# Mutating a nanobody against NusB

The target was the transcription antitermination protein NusB from Rhodospirillales.

Target sequence: MTASDAPSSRPTRRSRTIARVAAVQALFQCEQSGDNAETVINQFVRHRRVAAGASFEDGHIPDADLSLFQVLVRGTTLEQDRIDHVLADTLPENWPLPRLDPVLRALLRAAVYELIETDTPDRIIINEYLDVAHGFFSGDAPKMVNGVLDTVSRRNEDNP

Starting nanobody, numbered sequentially along the chain: QWQLVESGGGLVQAGGSLRLSCTASGFSISGYNLGWYRQTAGNEREWVAFILTEGVTFYADSVEGRFTISRDNAKNTVYLQMNSLKPEDTAVYYCAAFGPDPPPNLEWQYWGQGTPVTVSS

This is the structural model for those sequences.
């Protein structure tokens, strides 16, 4: 018997996915409460939450990758003007960013931050945020997320 | 034609409970994420609670453990159960509906007109 079939529940992958879920929630709270990123980060660190609808663990409370969580919330907040410009250029004219579902807006901001500011391969980022979107939304929203992020990825490659 | 109407507000003593309702007409809430917001005079609206189409809930830190948001898609209604009320919960409460991908003839978001809640000491 070998350990080659270890379940996908290994802390590193699960902890990064949970960190992305938590980052979307934290960015939503920053926007809705008006609190700064450090205040919201501290609240999340003190009060771990099993992510509703986006939990990938049965039977126990998974730990988020704290470093990735902090990088996403701080980085997305710091670069928000640039990120929102990218989204405004990508979203259809009848999809104004300020009118979107605020959780969807937070998700798109975090994903775009990773696409433009990190070295993680774009396809990995897009697939991760598609999984996150499935945890937060029903219907066709994940397809829209995929299309928007694919467009951002293509434009970023063409105009680095 | 389409609207959200809040009800259930009023005067209540500190420590008491109140249940707000918000009923949609002209559209179905089943495709929408729903939220409760509140506003005091001279301030921006403050987020209170949010519920996703799948039933997942989020709460502002100031109300977590005291407030419960729920939805009843069959009645086209979202609720906010407010327990252990404090004077600082005094505000006009608004419900909102956000559609991440609404059909072409519906809006991305709808807002109610608000229902006042006063918590006296």
């Amino acid at each position: 018997m070998t350990a080659s079939d270890a379940p996908s529940s290994r802390p590193t992958r699960r902890s990064r996915t949970i960190a992305r879920v938590a980052a979307v929630q934290a960015l939503f709270q920053c926007e809705q409460s008006g609190d700064n990123a450090e205040t919201v980060i501290n609240q999340f660190v003190r009060h771990r939450r099993v992510a509703a609808g986006a939990s990938f663990e049965d039977g126990h409370i998974p730990d988020a990758d704290l470093s990735l969580f902090q990088v996403l919330v701080r980085g997305t907040t710091l670069e928000q003007d640039r990120i929102d410009h990218v989204l405004a250029d990508t979203l259809p004219e009848n999809w104004p960013l300020p009118r979107l579902d605020p959780v969807l807006r937070a998700l798109l901001r975090a994903a775009v931050y990773e696409l433009i500011e990190t070295d993680t391969p774009d396809r990995i980022i897009i697939n991760e945020y598609l999984d996150v979107a499935h945890g937060f939304f029903s219907g066709d929203a994940p397809k829209m997320v995929n299309g928007v992020l694919d467009t951002v990825s293509r434009r970023n490659e063409d105009n680095p | 034609q389409w609207q959200l109407v809040e009800s259930g507000g009023g005067l209540v003593q500190a420590g008491g409970s109140l249940r707000l309702s918000c009923t949609a007409s002209g559209f179905s809430i089943s495709g929408y994420n729903l939220g409760w917001y509140r506003q005091t005079a001279g301030n921006e609206r403050e987020w209170v609670a949010f519920i996703l189409t799948e039933g997942v809930t989020f709460y502002a830190d100031s109300v977590e453990g005291r407030f419960t948001i729920s939805r009843d898609n069959a009645k086209n209604t979202v609720y906010l159960q407010m327990n252990s009320l404090k004077p600082e919960d005094t505000a006009v409460y608004y419900c909102a509906a956000f559609g991440p991908d609404p059909p072409p003839n519906l809006e991305w978001q709808y807002w109610g007109q608000g229902t006042p809640v006063t918590v006296s000491s």

All structures and binding outcomes described here came from prediction rather than measurement.

## Round 1: N33G

N33G was flagged as probably binding more loosely than the baseline, the starting nanobody. The binder's N33, in CDR1, had rested against target D101 and formed a hydrogen bond with it. Glycine has no side chain to offer that bond, which may explain why the variant could not be placed reliably on the target. N33 stayed.

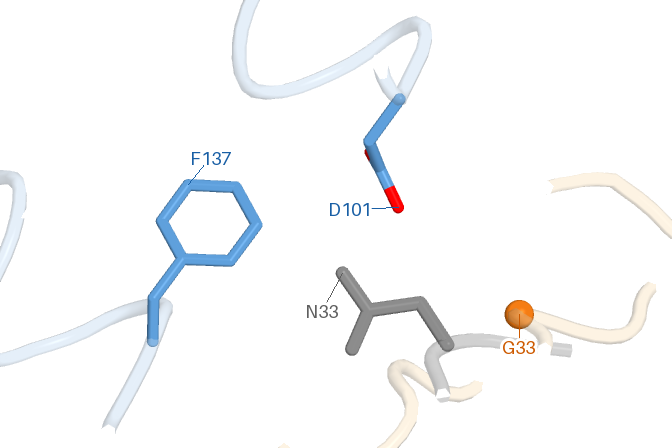
N33G near target D101 and F137, with the old side chain in gray, the new residue in orange and the target's residues in blue. Each close-up shows one of several predicted models, with close polar atoms joined by dashes; the text goes by what most predictions agree on, which may be fewer bonds.

## Round 2: N33H

The N33H change was predicted to hurt binding. Histidine can form hydrogen bonds, yet it gave no dependable complex. Its ring is larger than the asparagine amide and may have been a poor fit beside target D101, suggesting that polarity alone was not enough. The baseline was unchanged.

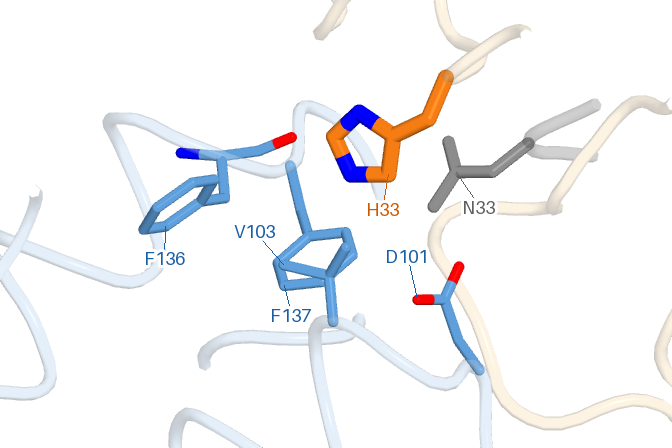
N33H with target D101, V103, F136 and F137.

## Round 3: W108V

When W108V was modeled, the complex was destabilized. The binder's W108, in CDR3, had lain against W95 and L100 in a target loop, whereas the valine variant had no well-defined binding mode. Valine is also hydrophobic, but was probably too small to cover the same surface as the indole ring. W108 was retained.

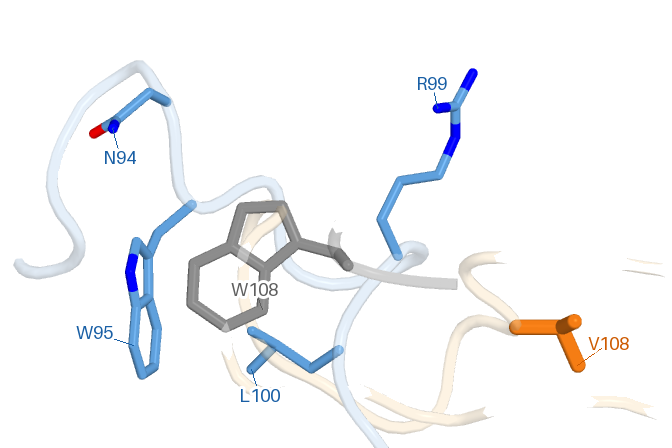
W108V laid onto the earlier design's pose, with target N94, W95, R99 and L100.

## Round 4: N33K

Compared with the baseline, N33K had worse predicted binding. A positive charge might seem a natural partner for target D101, but the asparagine's hydrogen bond gave way to an uncertain placement of the whole nanobody. Lysine was plausibly too long for a partner already within reach of a short side chain. The mutation was dropped.

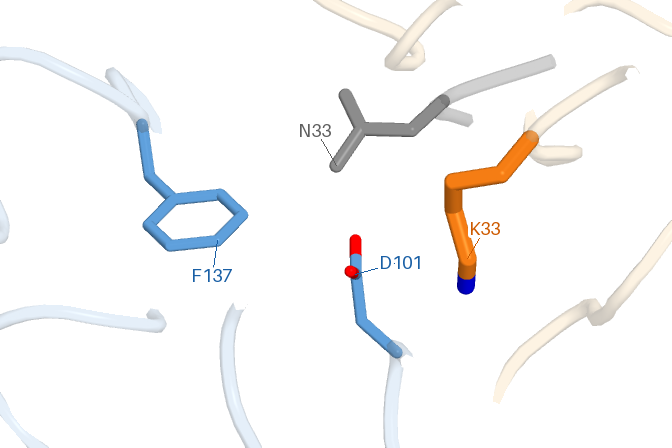
N33K with target D101 and F137.

## Round 5: Q109E

The prediction flagged Q109E as probably looser than the baseline. The binder's Q109, in CDR3, had formed a hydrogen bond with the backbone of target R99, and no reliable complex emerged after the swap. Glutamate has nearly the shape of glutamine but cannot donate a hydrogen bond, so the lost donor or the added charge may have been responsible. Q109 was kept.

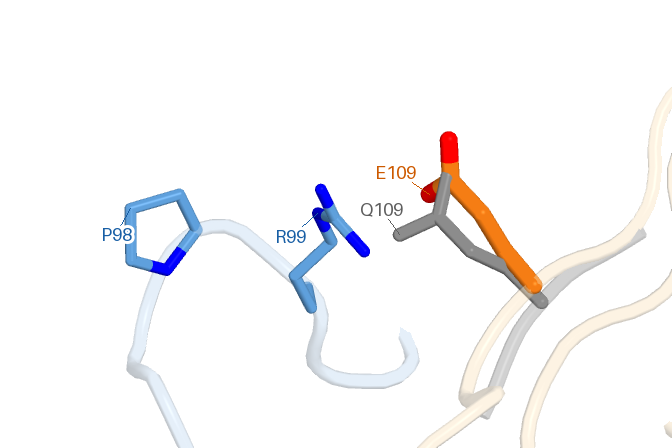
Q109E laid onto the earlier design's pose, with target P98 and R99.

## Round 6: P100T/D101S

The P100T/D101S change was predicted to help binding greatly. In the binder's CDR3, P100 had touched target F137 and A141, while the binder's own D101 had sat close to target D140, pairing like charges. Afterward, T100 kept the contact with F137, S101 lay against target W95, and the binder's W108 also reached target P96.

Relief of charge repulsion was a plausible cause, and replacing the rigid proline may have let the loop settle differently. Because the mutations came together, neither could be credited alone. Both entered the new baseline.

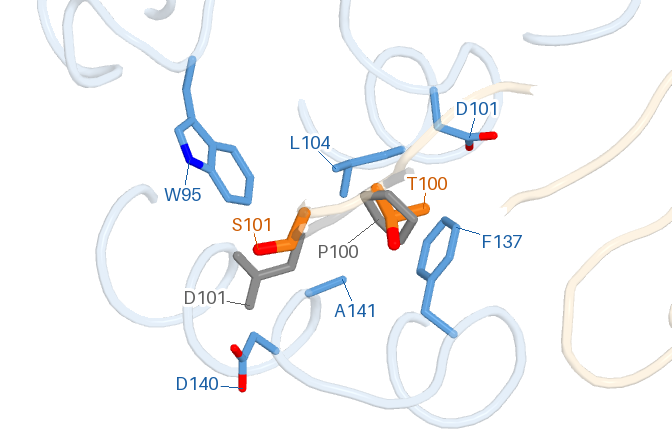
P100T/D101S with target W95, D101, L104, F137, D140 and A141.

## Round 7: F58Y/S101P

When F58Y/S101P was modeled, the complex was strongly destabilized. The binder's F58, in CDR2, had nestled among target Q25, F28, V103 and F136. Tyrosine stayed against Q25 and F28 and gained a hydrogen bond to Q25, but lost V103 and F136. In CDR3, P101 touched target D140 where serine had touched W95, and the binder's W108 lost target P96.

The new hydrogen bond apparently did not make up for lost hydrophobic contact, a more constrained loop, or both. The effects could not be separated, and neither mutation was kept.

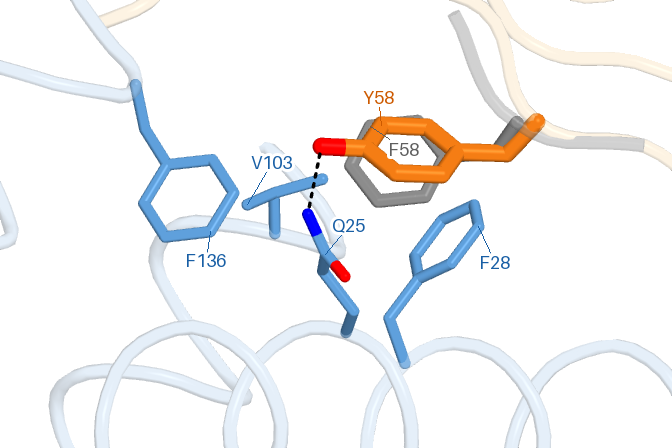
F58Y with target Q25, F28, V103 and F136.

## Round 8: W108E

Against the baseline, W108E was computed to bind far worse. The binder's tryptophan had spanned target W95, P96, R99 and L100, and glutamate left no trustworthy arrangement of the two proteins. Despite the nearby arginine, this largely nonpolar patch seemed to need a broad ring, as the valine result had also suggested. W108 remained.

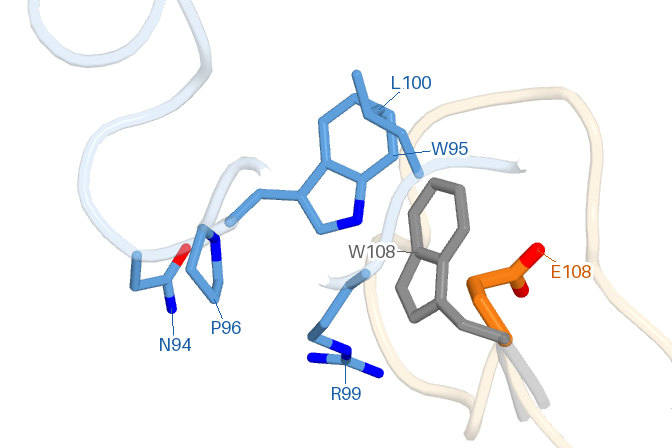
W108E with target N94, W95, P96, R99 and L100.

## Round 9: N33R/F50V

N33R/F50V was flagged in the prediction as probably much looser than the baseline. The binder's N33 had bonded to target D101, and F50 in CDR2 had pressed against target F28, P102 and V103. The double mutant could not be positioned with confidence. Arginine may have crowded its site and valine may have left a hydrophobic gap, but their shares of the loss were unknown. Both were discarded.

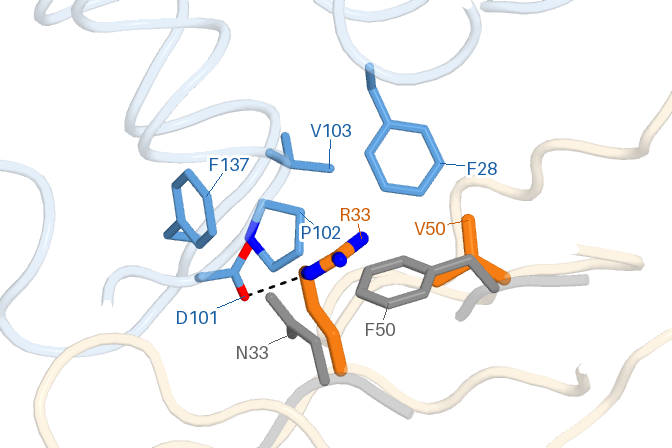
N33R/F50V with target F28, D101, P102, V103 and F137.

## Round 10: T100W

The T100W change hurt predicted binding. The binder's T100 had touched only target F137, whereas tryptophan reached L104, F137, D140 and A141. These broader contacts did not explain the decline, although a bulky ring might have strained CDR3 or shielded the charge of D140 from water. T100 was retained.

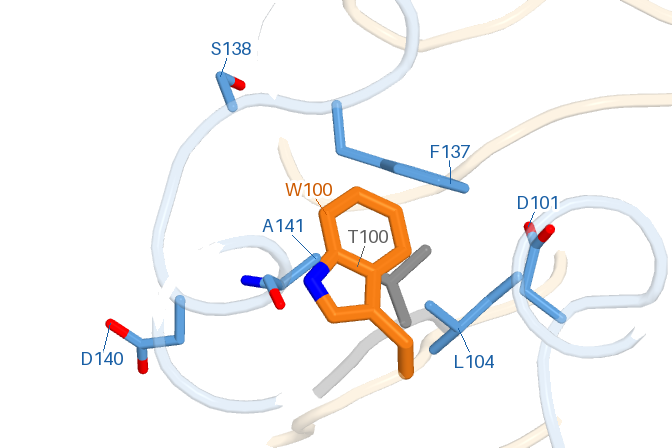
T100W with target D101, L104, F137, S138, D140 and A141.

## Round 11: F58E

Modeling F58E gave a greatly destabilized complex. The binder's phenylalanine had contacted target Q25, F28, V103 and F136, and the glutamate variant found no convincing way to dock. Burying a carboxylate among mostly nonpolar side chains is costly, and that cost probably added to the loss of the ring. F58 stayed.

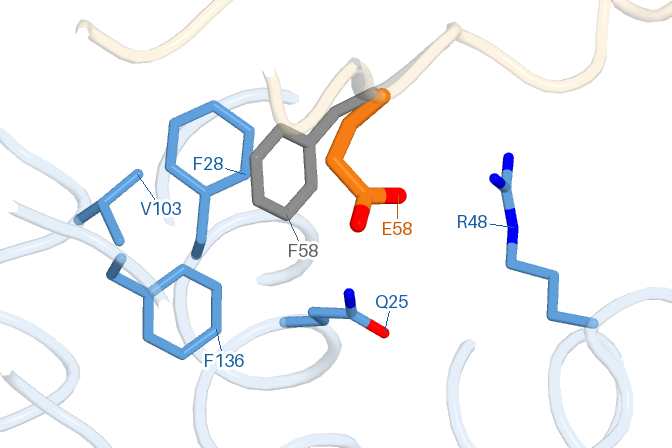
F58E laid onto the earlier design's pose, with target Q25, F28, R48, V103 and F136.

## Round 12: N33S

Relative to the baseline, N33S had better predicted binding. Serine preserved the hydrogen bond to target D101 without pressing against that residue as asparagine had. Contacts also appeared in the binder's CDR2: F50 met target D101, L52 met target F137, and E54 formed a backbone-to-backbone hydrogen bond with target F136.

A smaller donor may have allowed the neighboring loop to sit closer. This reading also fitted glycine, which lacked the donor, and histidine and lysine, which were bulkier. S33 joined T100 and S101 in the baseline.

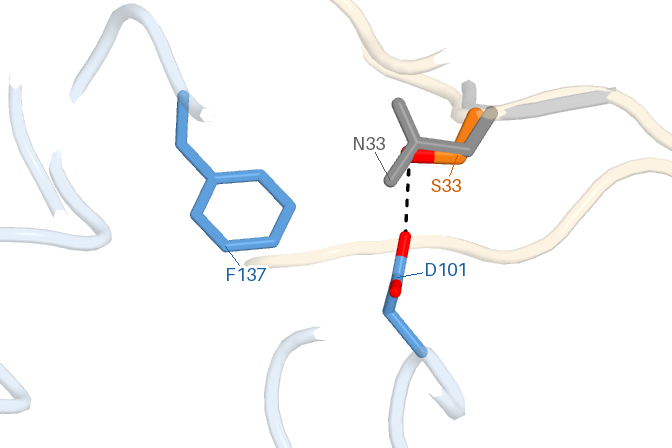
N33S with target D101 and F137.

## Round 13: S33A

The prediction flagged S33A as probably far looser than the new baseline. Alanine removed only the hydroxyl of the binder's S33, which had been hydrogen-bonded to target D101, yet the binding mode became uncertain. This was the clearest evidence that position 33 needed hydrogen bonding as well as small size. S33 was kept.

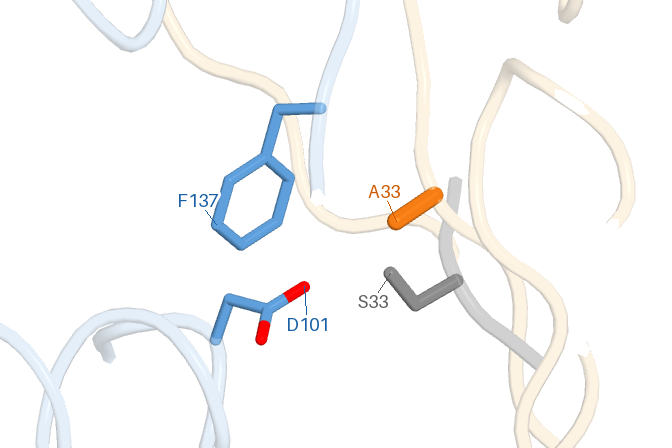
S33A with target D101 and F137.

## Round 14: V56S

The V56S change was predicted to weaken binding. The binder's V56, in CDR2, had leaned on target F136, while serine made no lasting contact with the target. The contact between binder L52 and target F137 also disappeared, as did the backbone bond between binder E54 and target F136. The nonpolar valine probably helped hold this part of the loop in place, and it remained in the baseline.

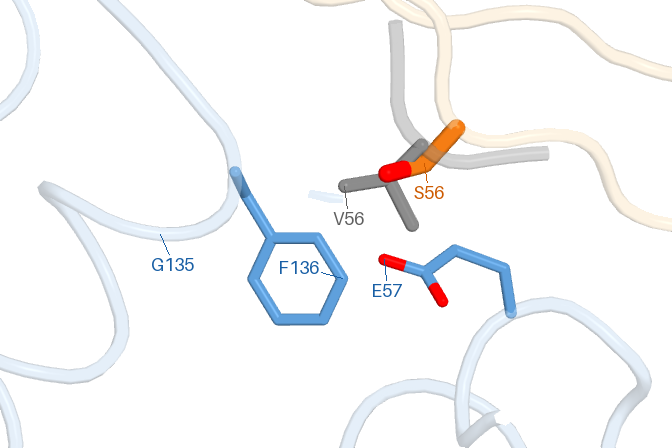
V56S with target E57, G135 and F136.

## Round 15: F50D

When F50D was modeled, the complex was severely destabilized. The binder's F50 had fitted against target F28, D101, P102 and V103, and aspartate yielded no credible docking. The likely penalty was twofold: an aromatic surface was removed, and a negative charge was placed near target D101. The mutation was not carried forward.

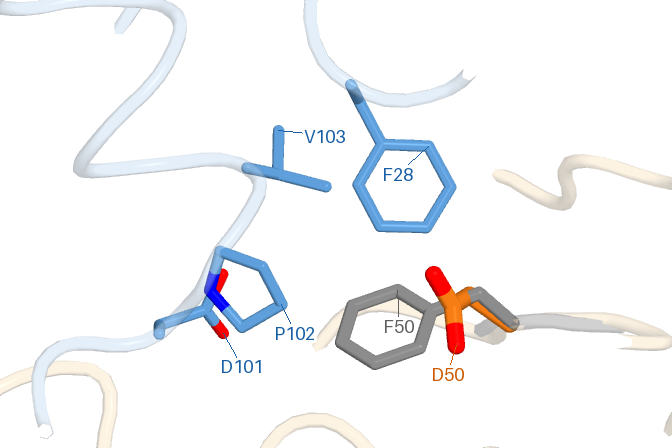
F50D laid onto the earlier design's pose, with target F28, D101, P102 and V103.

## Round 16: S33K

Set against the baseline, S33K was computed to bind far worse. The binder's serine had bonded to target D101, whereas lysine again left the nanobody's position unresolved. As in round 4, an opposite charge apparently could not compensate for excess length. The baseline held.

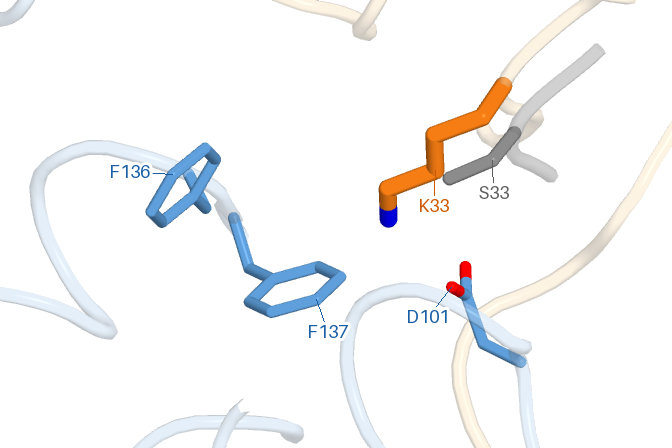
S33K with target D101, F136 and F137.

## Round 17: G99A

G99A was flagged in the prediction as probably much tighter than the baseline. The binder's G99, in CDR3, had shared a backbone-to-backbone hydrogen bond with target D101, which alanine only grazed. The binder's P102 gained contact with target N94, but its F50 and F98 lost target D101 and its L52 lost target F137.

These contacts did not account for so large a gain. Alanine restricts the backbone more than glycine does, so it may have biased CDR3 toward a shape suited to the target. A99 was kept.

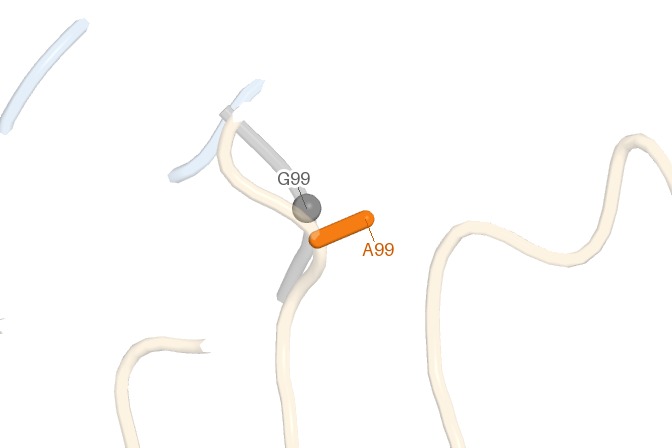
G99A, with no target residue close enough to be drawn.

## The final design

The best design carried N33S/G99A/P100T/D101S. It was predicted to bind far better than the starting nanobody, and its interface was modeled with confidence.

Final sequence: QWQLVESGGGLVQAGGSLRLSCTASGFSISGYSLGWYRQTAGNEREWVAFILTEGVTFYADSVEGRFTISRDNAKNTVYLQMNSLKPEDTAVYYCAAFATSPPPNLEWQYWGQGTPVTVSS

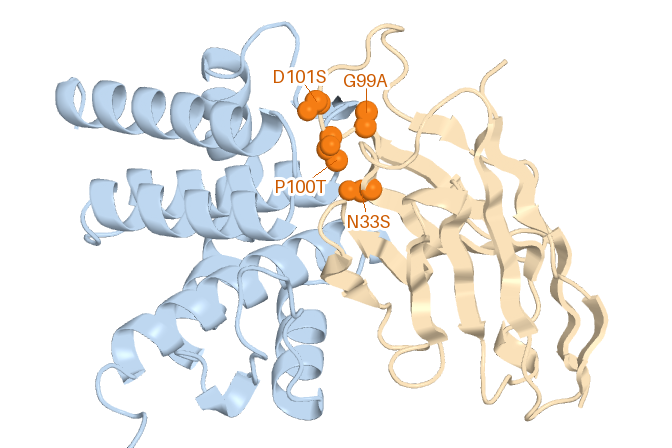
The whole final complex, with the target in pale blue, the binder in pale orange and the side chains that differ from the start as orange spheres.

## What NusB wanted from a binder

The predictions favored aromatic side chains over the target's nonpolar patches. The binder's F50 covered target F28, P102 and V103, its F58 met target Q25, F28, V103 and F136, and its W108 lay along target P96, R99 and L100. At binder position 56, a nonpolar valine was preferred to serine beside target F136.

Opposite target D101, the predictions favored a short hydrogen-bond donor at binder position 33, with serine ahead of asparagine. In CDR3 they favored alanine over glycine at 99, the small neutral pair T100 and S101, and glutamine over glutamate at 109.

The modeled interface also included binder positions whose preferences went untested. T53 and E54 bonded to the target backbone around F136. In the framework, Y37 bonded to target Q32, W47 rested on target F28, Q29 and Q32, D61 bonded to target H47, and E64 formed a salt bridge with target R49.

The predictions argued against acidic residues at binder positions 50, 58 and 108, and probably at 101 near target D140. They also disfavored shrinking W108, placing tryptophan at 100, combining Y58 with P101, and giving position 33 a side chain that was either bulky or unable to form a hydrogen bond.